# Fitting a minibinder to an RNA polymerase sigma factor

How does a binder cover aromatic and aliphatic side chains when acids and bases lie all around them? Burying a nonpolar group usually pays, but taking water away from a charge is costly unless a partner replaces it. This mostly helical site, on an RNA polymerase sigma factor from Eubacteriales, poses both problems at once.

The target sequence, possibly a single domain of the protein, is: MSEKRMGETKERLEQIFRDYYQLIYRVAFSQVKNHADAEDITQEVFLKIIRHDMRYQSMEHERAWIVRVTVNLCRDLLKSKWHKTSVSMEEVSEAQRGSCKNFTEIQDDMMWAVLQLPEKYRNCLYLFYYEDYSIKEIAQSLEMPENTVKTNLKRGRQALKEFLEK

The starting binder, 67 residues long, is: SLSLVRSYERVAERIVRRLQRREEEAGDDYDEEEREALEEIAREDQEIYEELTAHALEQELEREERQ

Structure prediction before any mutation:
Amino acid sequence: MSEKRMGETKERLEQIFRDYYQLIYRVAFSQVKNHADAEDITQEVFLKIIRHDMRYQSMEHERAWIVRVTVNLCRDLLKSKWHKTSVSMEEVSEAQRGSCKNFTEIQDDMMWAVLQLPEKYRNCLYLFYYEDYSIKEIAQSLEMPENTVKTNLKRGRQALKEFLEK
Amino acid sequence: SLSLVRSYERVAERIVRRLQRREEEAGDDYDEEEREALEEIAREDQEIYEELTAHALEQELEREERQ
């Protein structure tokens, strides 16, 4: 293998790290809602990136794949914690509400409200409003039809309005 | 609360700025389907913002009348 090709591969991996570290961390945090778990997930996502040669992928496919991996790893972690504990999801949400207002990753009360919604609305709203994902990118990331994303955004905005009116 | 309504306003403004950026990048390469989706969502966000603002003001007036 030529020295030029190895240098280009290393440079691309470094660029991916610089481009995606913050995105991966923010998405992980939106799912697991604590700093330590979000860091662990971020590290695991980068191990998967290194093992999967992402050369020659378009930026749109790359962004969608990275978010998909991140969300799936977060789901696996949450299933593991739920299986090992008897803490109800309502109790976790209340504790996370108090803790989340002290975290720098939650930038405003609107973001906190979005994170309280059911996962399907939360994920679509978060990616759309806070990460500027297109409907197509969200559909690819969450493995759902574009029309389902449109429906989840519309229903999610209504659920958010009702939450904010309380 | 009015704090939450202002947070909604900031998020809605992001959608308008996204729409403006796509129009400034004009040419044949922009995604018209995404633009139409952004326009629809911007209208819906404005309606929700106006409803939330009216709701919050009504609650404040009712609280003051009870005082």

All structures and outcomes here are a model's predictions, not experimental findings. Each mutant alters the running best binder, initially the starting design, and is compared with it.

## 1. Arg18His

What happens when Arg18His puts a ring in place of a long cation in helix 1? The mutation is computed to be unfavorable. Histidine still touches target Asp132 and hydrogen-bonds to the backbone of target Phe128, but loses arginine's salt bridge to Asp132 and its bond to the backbone of target Tyr133. Shorter and mostly neutral, it probably cannot do all of arginine's work.

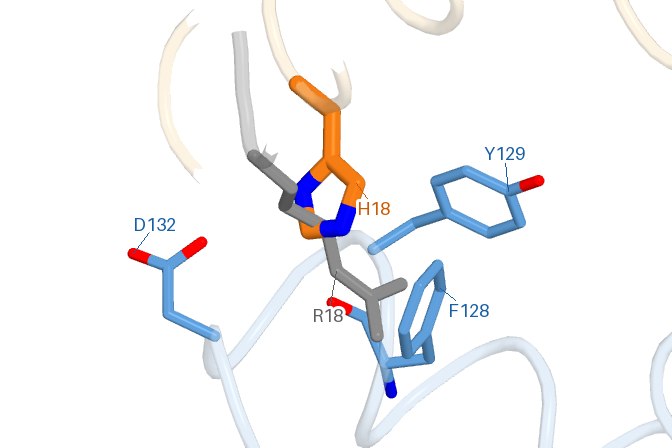
Arg18His near target Phe128, Tyr129 and Asp132, with the old binder overlaid on the new pose: old side chain gray, new orange, target residues blue. Here and below, any dashes link polar atoms that lie close in one sampled model; some don't hold up in repeat predictions, and the text doesn't count them.

## 2. Ile41Trp

How does Ile41Trp fare in helix 2? It is predicted to destabilize the complex greatly. Isoleucine rests against target Phe128 and Arg157, whereas the mutant cannot be placed reliably on the target. The indole may be too bulky for this space.

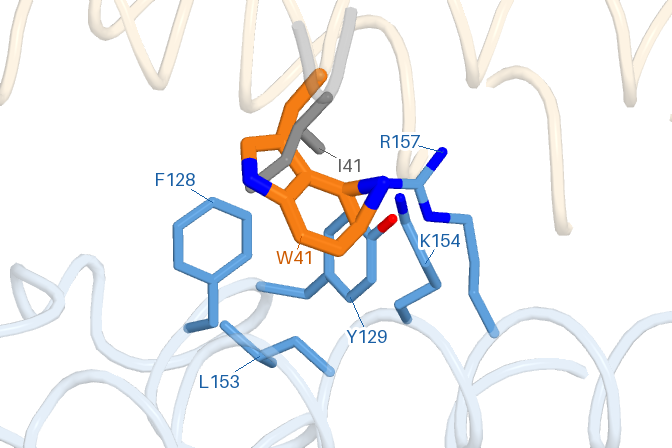
Ile41Trp with target Phe128, Tyr129, Leu153 and Arg157.

## 3. Tyr8Ile, Arg10His, Ile48Tyr

What comes of combining Tyr8Ile, Arg10His and Ile48Tyr? The set is computed to be highly unfavorable. Beforehand, Tyr8 in helix 1 touches target Met110, Arg10 has no lasting partner, and Ile48 in helix 2 lies against target Arg157 and Lys161. The mutant's placement is uncertain, and no single mutation can be blamed.

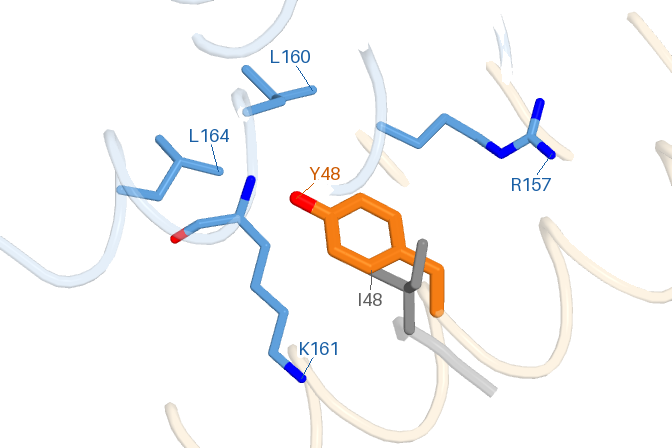
Ile48Tyr with target Arg157, Leu160, Lys161 and Leu164.

## 4. Arg14Val

What does Arg14Val do in helix 1? It is predicted to destabilize the complex. Arginine hydrogen-bonds to the backbone of target Tyr129 and pairs with target Asp132, while valine only grazes Tyr129. New salt bridges, from binder Arg10 and Arg21 to target Asp108 and Asp132 respectively, apparently fail to compensate.

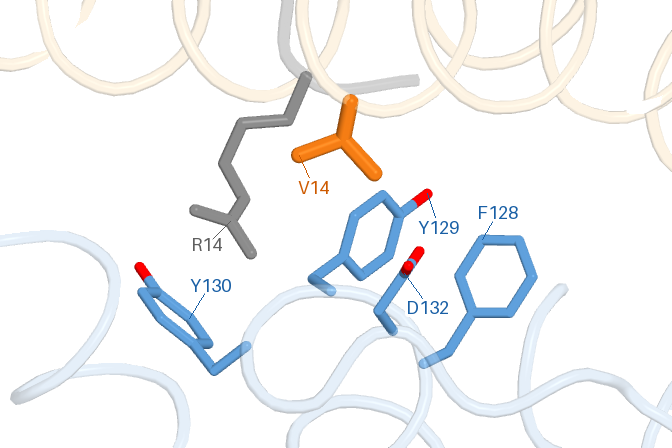
Arg14Val with target Tyr129, Tyr130 and Asp132.

## 5. Leu19His

And Leu19His, farther along the same helix? This mutation is computed to be favorable, and the mutant becomes the running best. Neither side chain holds a steady contact with the target at this stage, and binder Arg18 loses its bond to the backbone of target Tyr133. The contacts do not explain the gain.

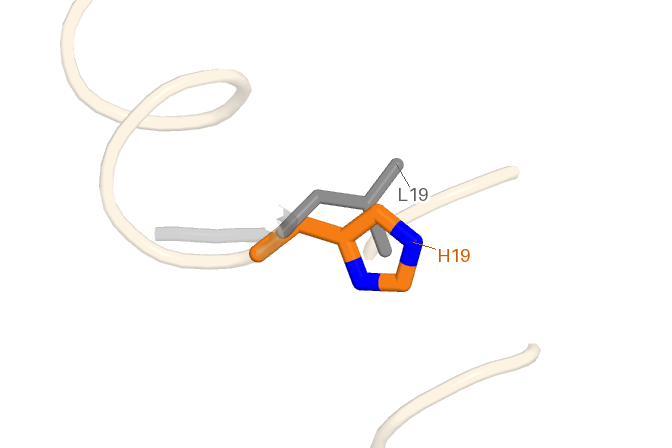
Leu19His, with no target residue near enough to draw.

## 6. Ile48Asp

How does an acid fare in helix 2, through Ile48Asp? The change is computed to be unfavorable. Aspartate keeps contact with target Lys161 and adds a salt bridge to it, but gives up isoleucine's packing against target Arg157. Covering the carbon stems of these basic residues may be worth more than an extra charge pair.

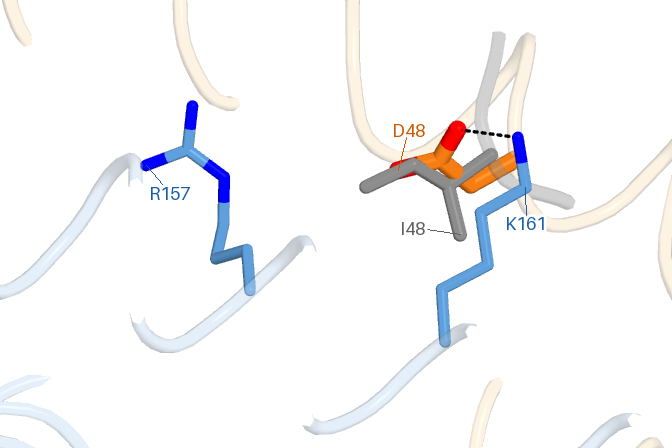
Ile48Asp with target Arg157 and Lys161.

## 7. Asp45Met

What if Asp45Met removes an acid from that helix? It is predicted to destabilize the complex severely. Aspartate both touches and hydrogen-bonds to target Tyr129, and with methionine no dependable arrangement emerges. The tyrosine likely needs a short, polar partner here.

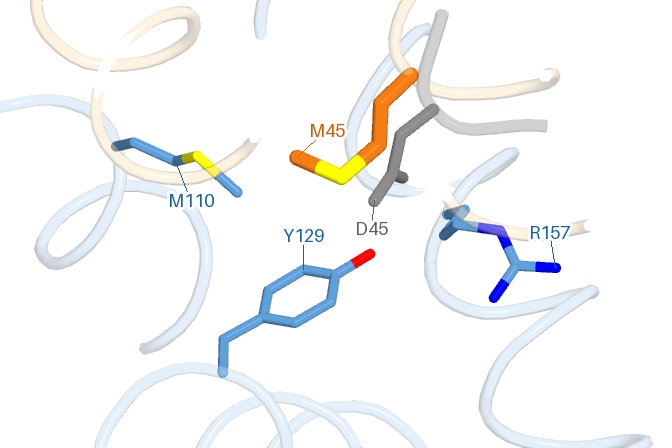
Asp45Met with target Met110, Tyr129 and Arg157.

## 8. Leu4Phe, Tyr8Val, Arg18Ser

How does helix 1 respond to Leu4Phe, Tyr8Val and Arg18Ser? Together they are computed to be strongly unfavorable. In the running best, Leu4 meets target Asp109 and Leu164, Tyr8 meets target Met110 and Leu160, and Arg18 pairs with target Asp132. Shortening the latter two could remove support, but the mutant's position is unresolved and the effects cannot be separated.

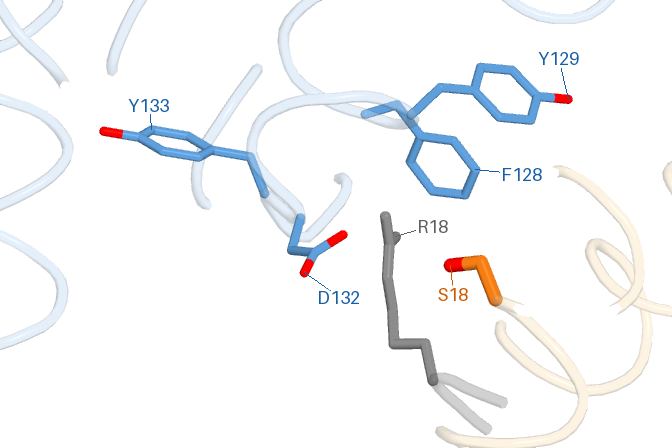
Arg18Ser, overlaid on the earlier design's pose, with target Phe128, Asp132 and Tyr133.

## 9. Arg14Ile

Where does Arg14Ile lead? It is predicted to destabilize the complex sharply. Here arginine bonds to the backbone of target Tyr129 and leans on target Tyr130, while isoleucine merely brushes Tyr129. As with valine, a branched hydrocarbon seems to lack the reach and hydrogen bonding that suit this spot.

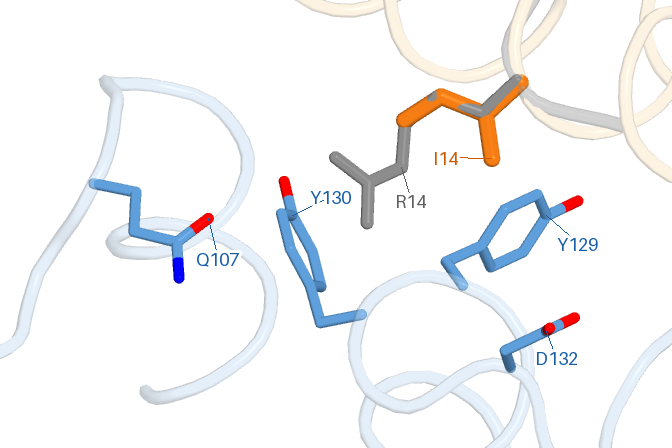
Arg14Ile with target Gln107, Tyr129, Tyr130 and Asp132.

## 10. Ser7Leu, Ala37Ile, Ile41Glu

What follows from Ser7Leu in helix 1 with Ala37Ile and Ile41Glu in helix 2? The trio is computed to be very unfavorable. Before the change, Ser7 touches target Met110, Ala37 skims target Ile135, and Ile41 sits against target Phe128 and Arg157. Added bulk or a charge beside the phenyl ring might be responsible, but there is no trustworthy mutant structure to judge from.

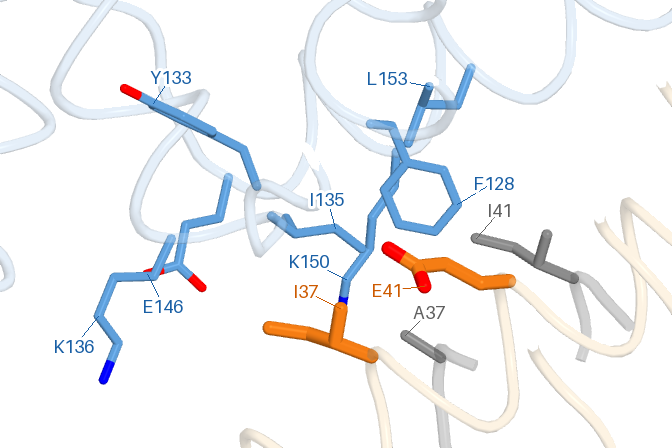
Ile41Glu and Ala37Ile, overlaid on the earlier design's pose, with target Phe128, Ile135 and Leu153.

## 11. Glu33Arg, Glu44Asp, Ile48Leu

What do Glu33Arg, Glu44Asp and Ile48Leu do to helix 2? They are predicted to destabilize the complex greatly. Glu33 starts near a like charge, target Glu146; Glu44 forms salt bridges with target Lys154 and Arg157; and Ile48 covers target Arg157 and Lys161. The mutant has no clear binding geometry, so the cause stays open. Even conservative swaps alter reach and shape.

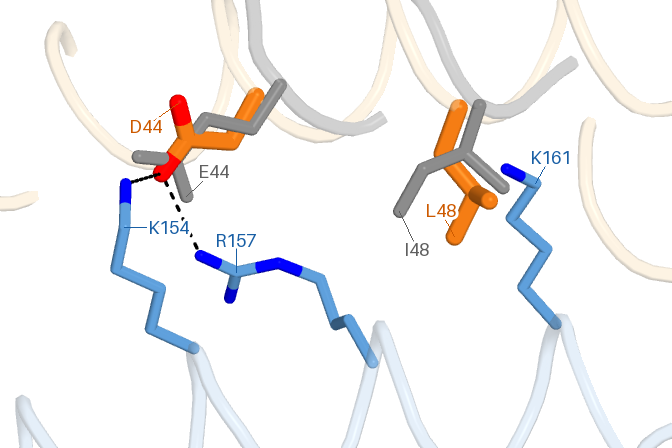
Ile48Leu and Glu44Asp with target Lys154, Arg157 and Lys161.

## 12. Leu4Tyr

What is the effect of Leu4Tyr, early in helix 1? It is computed to be roughly neutral, so the running best keeps leucine. Both side chains lie against target Asp109 and Leu164, suggesting room for a ring but little reward for it.

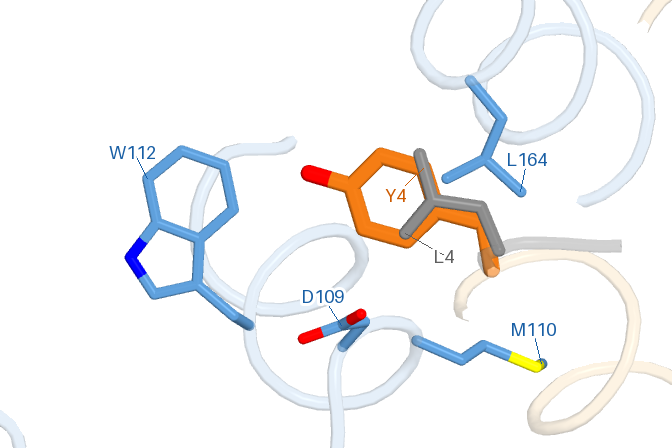
Leu4Tyr with target Asp109, Trp112 and Leu164.

## 13. Leu4Phe, Ile41Met, His55Asn

How do Leu4Phe, Ile41Met and His55Asn fare together? This mutant is computed to be highly unfavorable. Phe4 adds target Trp112 to the old contacts, and Met41 adds target Leu153. Late in helix 2, Asn55 hydrogen-bonds to target Glu165 without histidine's packing, while binder Arg14 leaves target Tyr130. No culprit is isolated, but extra contacts evidently do not ensure a better predicted fit.

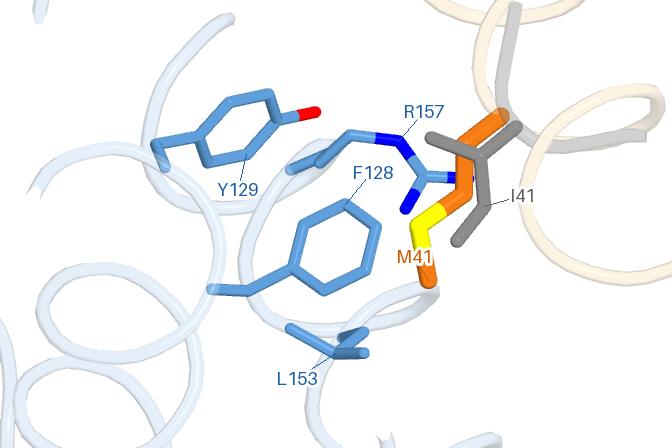
Ile41Met with target Phe128, Leu153 and Arg157.

## 14. Leu4Ala, Glu33Asn, Ala42Val

What about Leu4Ala, Glu33Asn and Ala42Val? The combination is predicted to stabilize the complex, and all three join His19 in the running best. Ala4 retains only faint contact with target Asp109 and Leu164, and position 42 in helix 2 has no steady partner before or after. Asn33 trades a like-charge encounter with target Glu146 for hydrogen bonds to target Glu146 and Lys150. That relief is a plausible cause, though it is not tested alone.

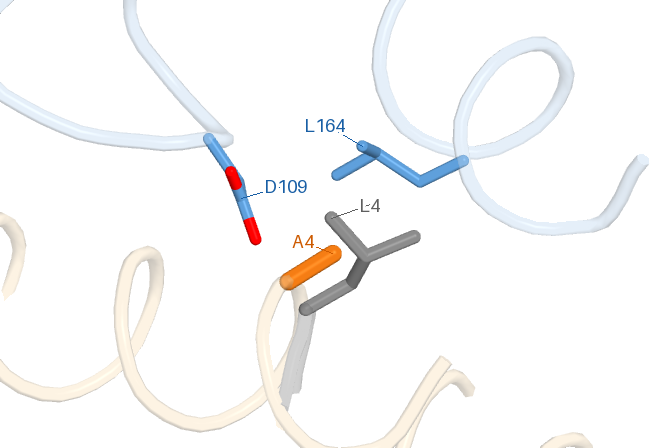
Leu4Ala with target Asp109 and Leu164.

## 15. Ala12Thr, Ile15Ala, His55Asn

What results from Ala12Thr, Ile15Ala and His55Asn? They are computed to be favorable and are carried forward. In helix 1, Thr12 reaches target Met110 and Tyr129 where alanine had no lasting contact, while Ala15 keeps target Tyr129 but releases target Phe128. Asn55 touches target Glu165, as histidine did. Redistributing bulk may seat the helix better, but the credit belongs to the set.

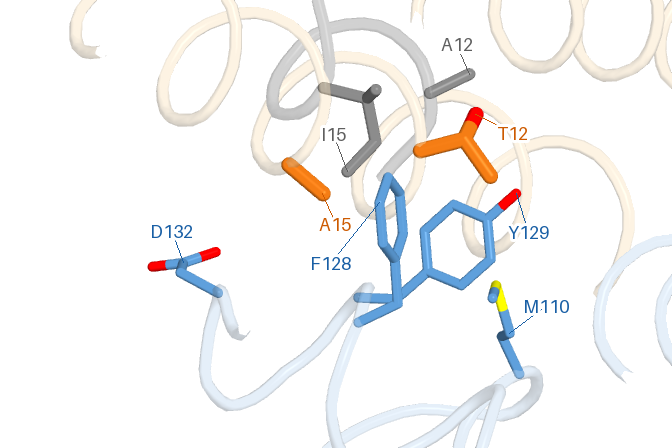
Ile15Ala and Ala12Thr with target Met110, Phe128 and Tyr129.

## 16. Tyr8Glu, Asn33Thr, Gln59Phe

How does the design respond to Tyr8Glu, Asn33Thr and Gln59Phe? These mutations are predicted to destabilize the complex strongly. Glu8 keeps target Met110 and Leu164 but loses Leu160. Thr33 no longer hydrogen-bonds to target Glu146 and Lys150, and Phe59 in helix 2 drops glutamine's bond to the backbone of target Glu165. Any of these losses could contribute.

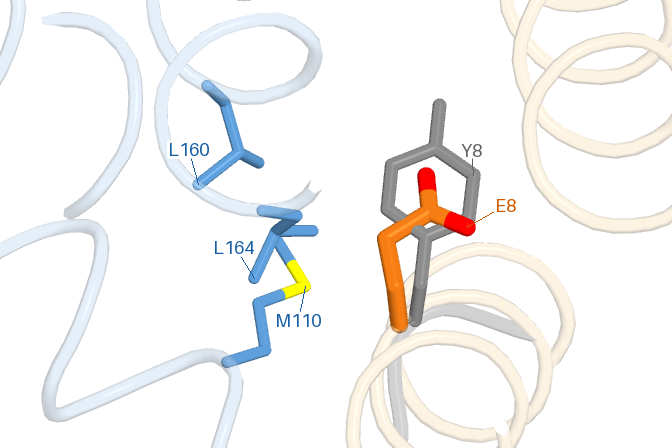
Tyr8Glu with target Met110, Leu160 and Leu164.

## What this target wants

Mutant 15 is the overall best, carrying Leu4Ala, Ala12Thr, Ile15Ala, Leu19His, Glu33Asn, Ala42Val and His55Asn. It is computed to be far more favorable than the start, with a confidently modelled interface.

Its sequence is: SLSAVRSYERVTERAVRRHQRREEEAGDDYDENEREALEEIVREDQEIYEELTANALEQELEREERQ

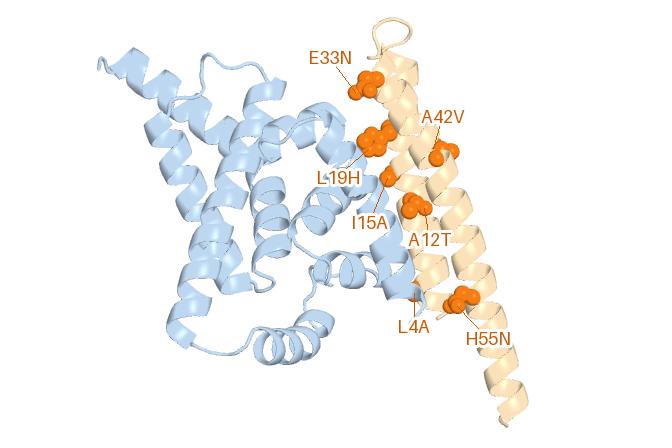
The final complex, with the target pale blue, the binder pale orange and side chains that differ from the start as orange spheres.

In helix 2, the predictions favor isoleucine at 41 against target Phe128 and at 48 across target Arg157 and Lys161, with Asp45 hydrogen-bonding to target Tyr129. Around them, binder Glu40, Glu44 and Glu51 pair with the target's bases, while neutral Asn33 suits the mixed charges of target Glu146 and Lys150.

In helix 1, the favored design sets Tyr8, Val11 and Thr12 against target Met110, small Ala15 against target Tyr129, and Arg18 opposite target Asp132. Binder His19 now bonds to the backbone of target Phe128. Arginine is preferred to valine or isoleucine at 14, although it shows no steady contact in the final complex, and position 4 appears tolerant of size.

The predictions argue against tryptophan at 41, aspartate at 48, methionine at 45 and histidine at 18. They favor compact nonpolar packing with its polar partners kept in place.